Engineer: A phenylalanine on a helix of the target, a transposase family protein from an unclassified Spiroplasma, sits ringed by side chains of an 84-residue minibinder.

The target is: MKNKILIIDVTEVETERPKYNQKNWFSGKKWMHTVKFQTVINANTNEILNIFSDIGKNHDFKTFKNSKLKFLPETIILADKGYQGLQKIHANTFLPIKISKNNPKTNKTKIFNKIINKTRRKIEHVFAFLKCFKIIGYKFRKARKRIFLRFNLIAGFYNLSLKLKNVMQ

The starting binder is: SSDNEALRRAFSLMAKYQAKHGNGMQFRVEFDEDDDEDEEPDPDWQRLLRRFEREALEKYEEVKDHPEKREIVELQLEIVRLMQ

A model of the two together, with the target as the first chain:
């Protein structure tokens, strides 16, 4: 049984201003009016395995901690730089290597980053599909809950469409 | 039935399909009950549901002679119609 490779990333959806708890959207301009959807996909099948919603102002790694997601130790996680710190919680986590004076560009670093970024691009196509739908702009807290549930339904339809492509005959 | 109730039934059907054809990992959604679940129809959501139904009907004609693909499309249609 080969190790499962998962891709984790976030996408943001604009929402209407909440009626209460104005403080949660006070910091950061555009982020105060967004909901962040953390999405986990299978890197081989592109199947969506989990969606978690959080307020847009939270940093990606904070959103991860809020989701309380746990993975088998052997599972490989590919993530973007916004998930810096995840590798301390889950050892088999790989982020693109930041090129700097202390991390100079080498052939190995270049190849590593190229492979990771190519693989991670699959989640961008998933996000593009999900964002084709106009389901934003709902009112208040109930609109956020509805967006989350509707986003999950769309993800379910996406997974069924993947199954159609993979069924032989 | 309310939107939340229809969504619960839709996810139950998806989970049943996944269990029958299992690949190990299931799609999970947590639900919160709310007194205000009876909301007015959302025109954008209803338009999306009609789009999904149209696409599923077109796909059904393409796959109706393939039992495994037909089962998936019939599931999509059942779910969309529950949400309408």

Analyst: That residue is target F157. All structures and binding outcomes here are computed, and none has been measured. Each round edits the reference, meaning the best design so far.

Engineer: Does E37→V + I72→K strengthen binding to the target?

Analyst: No, predicted binding gets far weaker. Binder I72, in helix 4, rests against target L160, K163 and L164, while E37 in helix 2 has no steady partner. The variant cannot be placed reliably. A charge among leucines and beside a lysine is the likelier culprit, though the edits aren't separated.

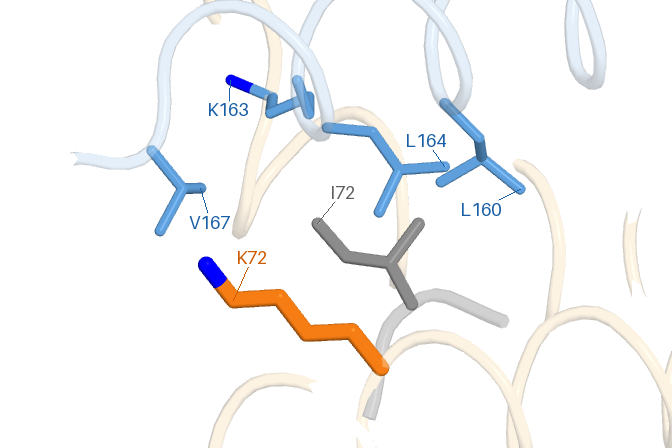
I72→K is overlaid on the earlier pose, with the old side chain gray, the new one orange, and target L160, K163, L164 and V167 blue. Only one of the repeated predictions is pictured each time, with dashes for its possible hydrogen bonds; some don't hold up in repeat predictions, and the text doesn't count them.

Engineer: Is the Q76→T variant worth synthesizing for tighter binding?

Analyst: No, it is expected to bind much worse. Binder Q76, also in helix 4, lies against target F157 and L160, and with threonine no convincing complex forms. A shorter, branched side chain may fail to reach them, and it suits a helix less well.

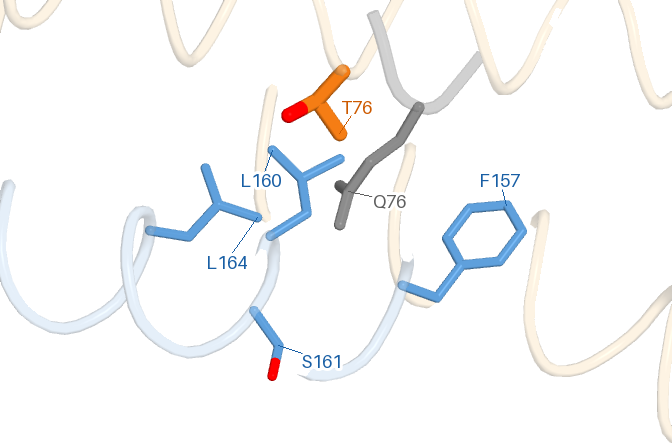
Q76→T is shown with target F157, L160, S161 and L164.

Engineer: Hypothetically, would Y17→M + V73→N make binding worse or better?

Analyst: Neither, by prediction. In binder helix 1, methionine takes over the tyrosine's contact with target L160, plausibly because both offer a nonpolar surface. In helix 4, N73 only grazes target L164, where valine packs. Other contacts come and go, and the start remains the reference.

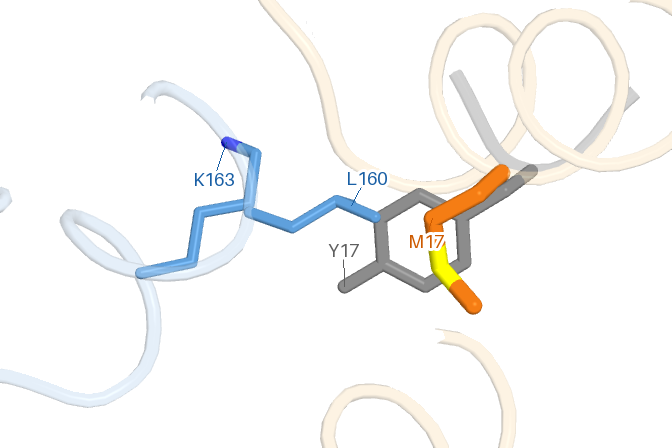
Y17→M is shown with target L160 and K163.

Engineer: Might V29→G + D44→W be expected to bind more poorly?

Analyst: Yes, far poorer binding is expected. Binder loop residue V29 leans on target L149, and D44 in helix 3 just brushes target K134. The variant has no dependable pose. Glycine could loosen the loop, or tryptophan could crowd the interface, but neither can be singled out.

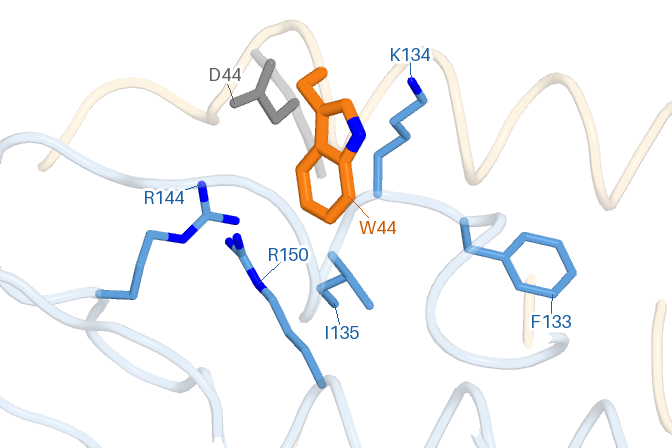
D44→W is shown with target F133, K134, I135, R144 and R150.

Engineer: What's K69→I + Q76→L likely to do to binding?

Analyst: Diminish it sharply, the prediction says. In binder helix 4, K69 lies along target L164 and V167, and Q76 meets target F157 and L160. The variant's placement is too uncertain to read new contacts, and this pair alone cannot show which edit does the harm.

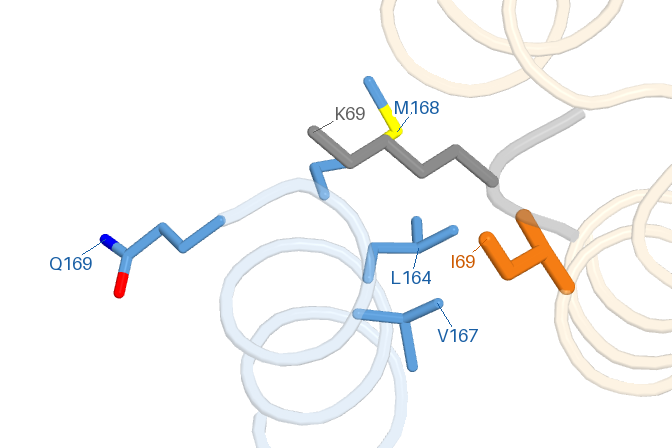
K69→I is shown with target L164, V167, M168 and Q169.

Engineer: Would Q76→L alone be considered affinity-maturing?

Analyst: No, it severely erodes predicted affinity, again leaving no trustworthy pose. That is enough to account for the previous round, so K69→I remains unjudged. Although target F157 and L160 are hydrophobic, both leucine and threonine fail here. I infer that the position needs glutamine's unbranched reach, its polar tip, or both.

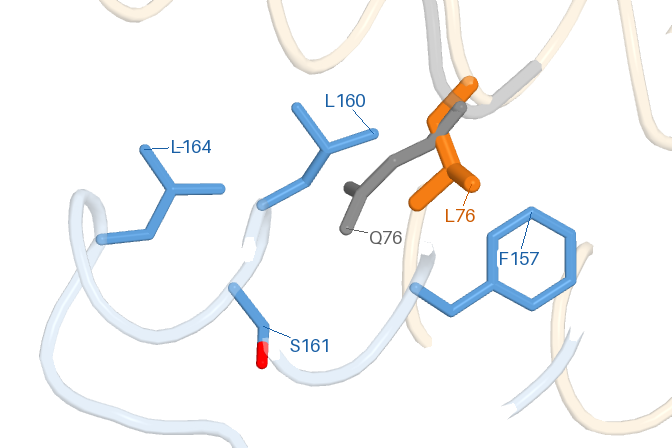
Q76→L is shown with target F157, L160, S161 and L164.

Engineer: Does R28→N strengthen binding?

Analyst: Yes, it greatly strengthens predicted binding, and this variant becomes the reference. In the binder's long loop, R28 hardly reaches target N152. N28 hydrogen-bonds to target N50 and the backbone of I51, while its own backbone bonds to target N152. A compact polar residue probably fits beside that target strand better than a long, charged one. Elsewhere, binder D3 replaces E39 as the salt-bridge partner of target R146.

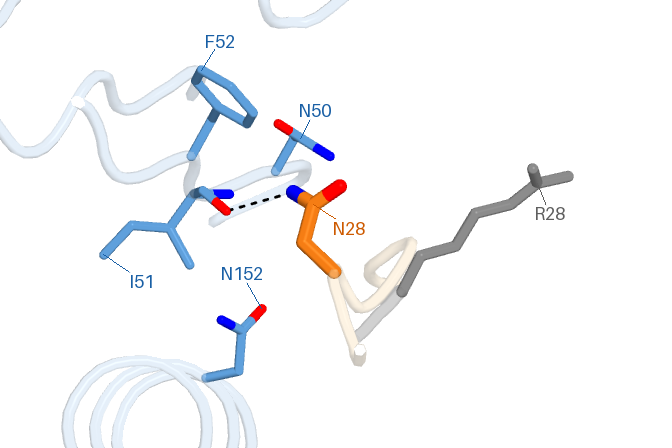
R28→N is shown with target N50, I51, F52 and N152, the old binder overlaid on the new pose.

Engineer: Is V63→I worth making if I want tighter binding?

Analyst: Probably not; computed binding looks unchanged, so the reference stays. Binder V63 in helix 3 only skims target M168, and isoleucine finds no lasting contact. The position seems too peripheral for an extra carbon to matter.

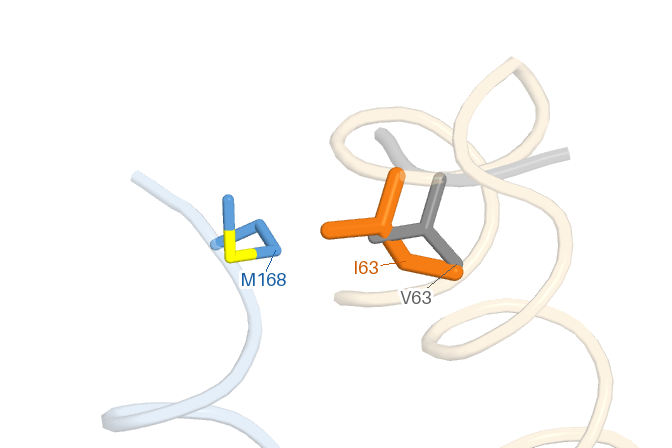
V63→I is shown with target M168.

Engineer: Would F11→L + F27→L make this binder worse or better?

Analyst: Worse, by prediction. In binder helix 1, L11 keeps the phenylalanine's contacts with target L149, N152 and L153. In the loop, F27 covers target N152 and G156, whereas L27 scarcely meets N152. Binder N28 also loses its backbone bond to N152, and V29 comes off L149. That points toward position 27, without clearing the smaller side chain at 11.

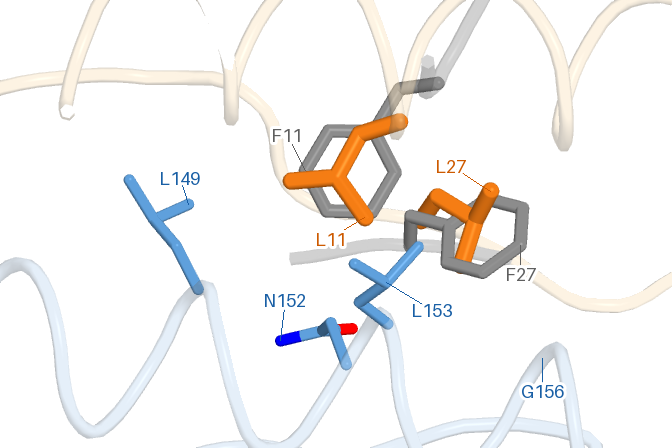
F11→L + F27→L is shown with target L149, N152, L153 and G156.

Engineer: Might the Q26→D variant bind more poorly?

Analyst: No, similar binding is expected, and the reference keeps Q26. Either loop residue pairs backbone to backbone with target L49, which may explain the tolerance. The backbone bond to target N50 goes, as do binder N28's bonds to target I51 and N152, while some packing is gained elsewhere.

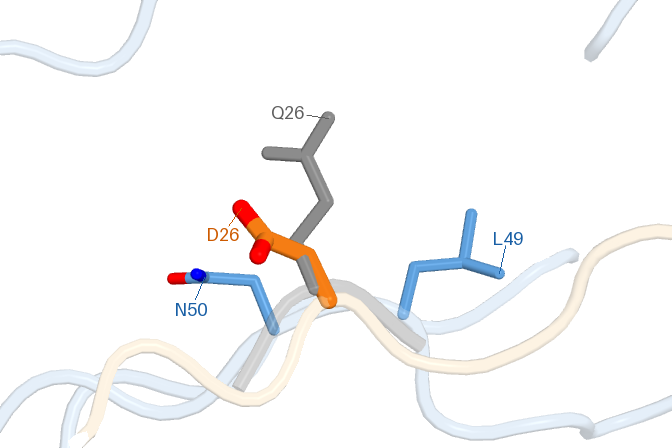
Q26→D is shown with target L49 and N50.

Engineer: What's F27→S + V73→L likely to do?

Analyst: It is predicted to diminish binding greatly. Binder L73 still contacts target L164. S27 touches target I51 and hydrogen-bonds to N152, but leaves G156 uncovered. The loop's contacts rearrange, with binder M25 leaving target L49 and N28 shifting toward target F52 and S53. Both variants lacking the F27 ring fare worse, so I suspect it fills the space over that glycine, though each carries a second edit.

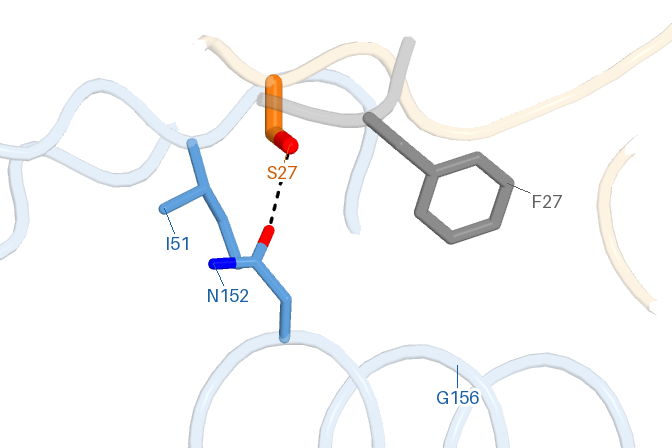
F27→S is shown with target I51, N152 and G156.

Engineer: Would F52→K count as affinity-maturing?

Analyst: No, modelled affinity stays flat, and the edit is left behind. The binder's F52, in helix 3, sits against target F133 and F157. Lysine keeps only F157, perhaps using its carbon chain as a partial substitute for the ring.

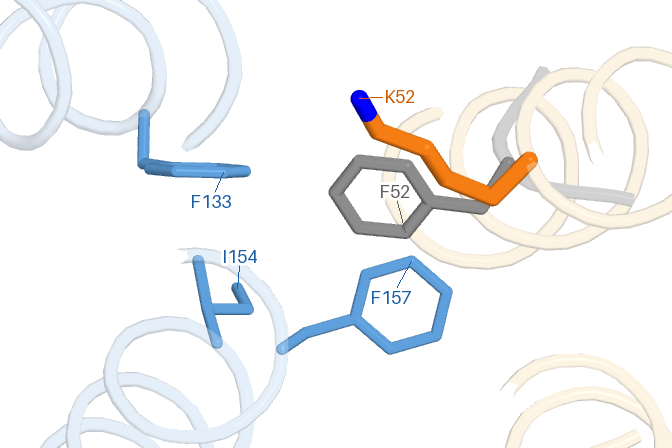
Binder F52→K is shown with target F133, I154 and F157.

Engineer: Does N28→T strengthen binding?

Analyst: No, predicted binding stays about the same, so N28 remains. Threonine keeps the backbone bond to target N152 but lacks the bonds to target N50 and I51. Those therefore seem dispensable, and the earlier gain may owe more to removing arginine's bulk or charge.

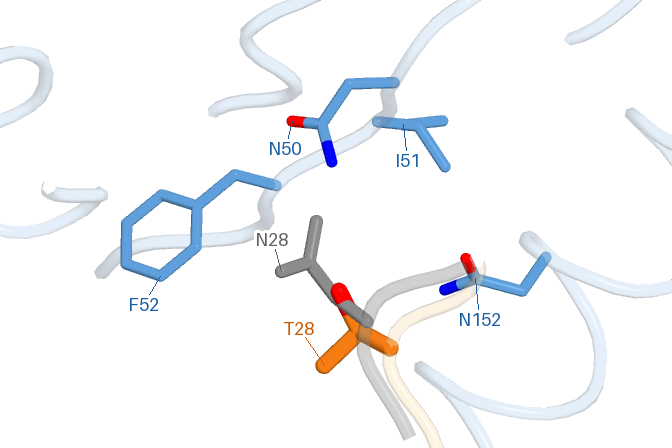
N28→T is shown with target N50, I51, F52 and N152.

Engineer: Is D3→E + N23→G worth synthesizing for tighter binding?

Analyst: Yes, likely worth it. It is predicted to bind better and becomes the reference. In binder helix 1, D3 forms a salt bridge with target R146; the longer E3 also lies against that arginine and bridges to R150. In the loop, N23 has no stable contact and G23 just grazes target E47, while the backbone of binder G22 gains a bond to target K163. Either added reach or a freer turn could be responsible.

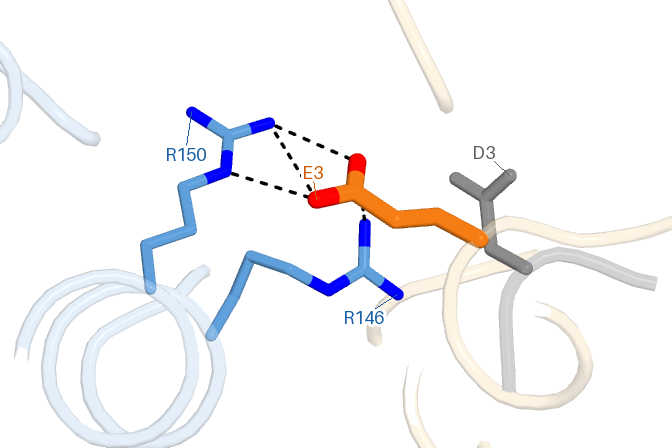
D3→E is shown with target R146 and R150.

Engineer: Hypothetically, would F52→I make binding worse or better?

Analyst: Neither, as modelled, so the reference stands. Like lysine, isoleucine holds on to target F157 and gives up F133. This binder position apparently doesn't need an aromatic ring.

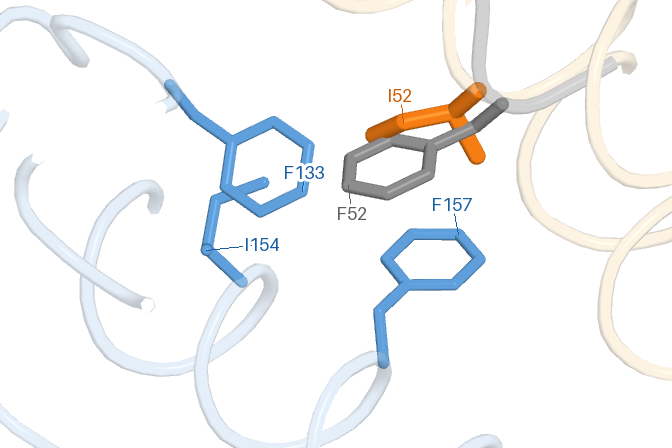
Binder F52→I is shown with target F133, I154 and F157.

Engineer: Which design is best overall?

Analyst: The one carrying D3→E + N23→G + R28→N, which is predicted to bind far better than the start.

Its sequence is: SSENEALRRAFSLMAKYQAKHGGGMQFNVEFDEDDDEDEEPDPDWQRLLRRFEREALEKYEEVKDHPEKREIVELQLEIVRLMQ

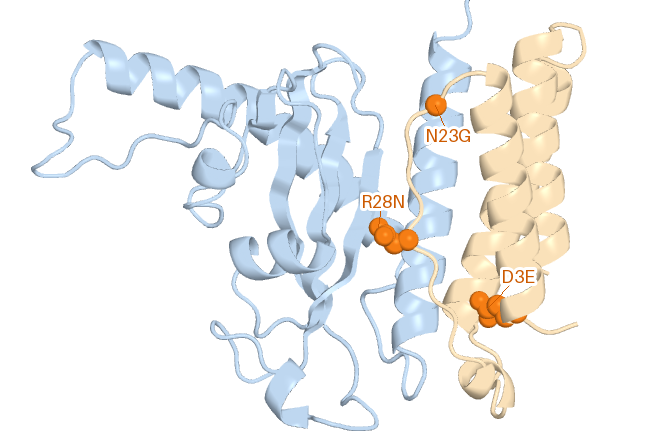
The final complex shows the target in pale blue and the binder in pale orange, with side chains that differ from the start as orange spheres.

Engineer: What does this target want from a binder?

Analyst: The predictions favor nonpolar cover along the target helix bearing L149, L153, F157, L160 and L164, supplied by binder residues including F11, M14, W45 and I72. They favor glutamine at binder position 76, where threonine and leucine are both very costly.

Beside the target strand, they favor a loop with a compact polar residue at 28, asparagine or threonine rather than arginine. On the evidence of paired edits, they also favor phenylalanine at 27, and glutamate at 3, facing target R146 and R150, together with glycine at 23.

Binder positions 17, 26, 52, 63 and 73 tolerate some substitution. With the same caution about pairs, the predictions argue against lysine at 72, shrinking the rings at 11 and 27, and combining glycine at 29 with tryptophan at 44.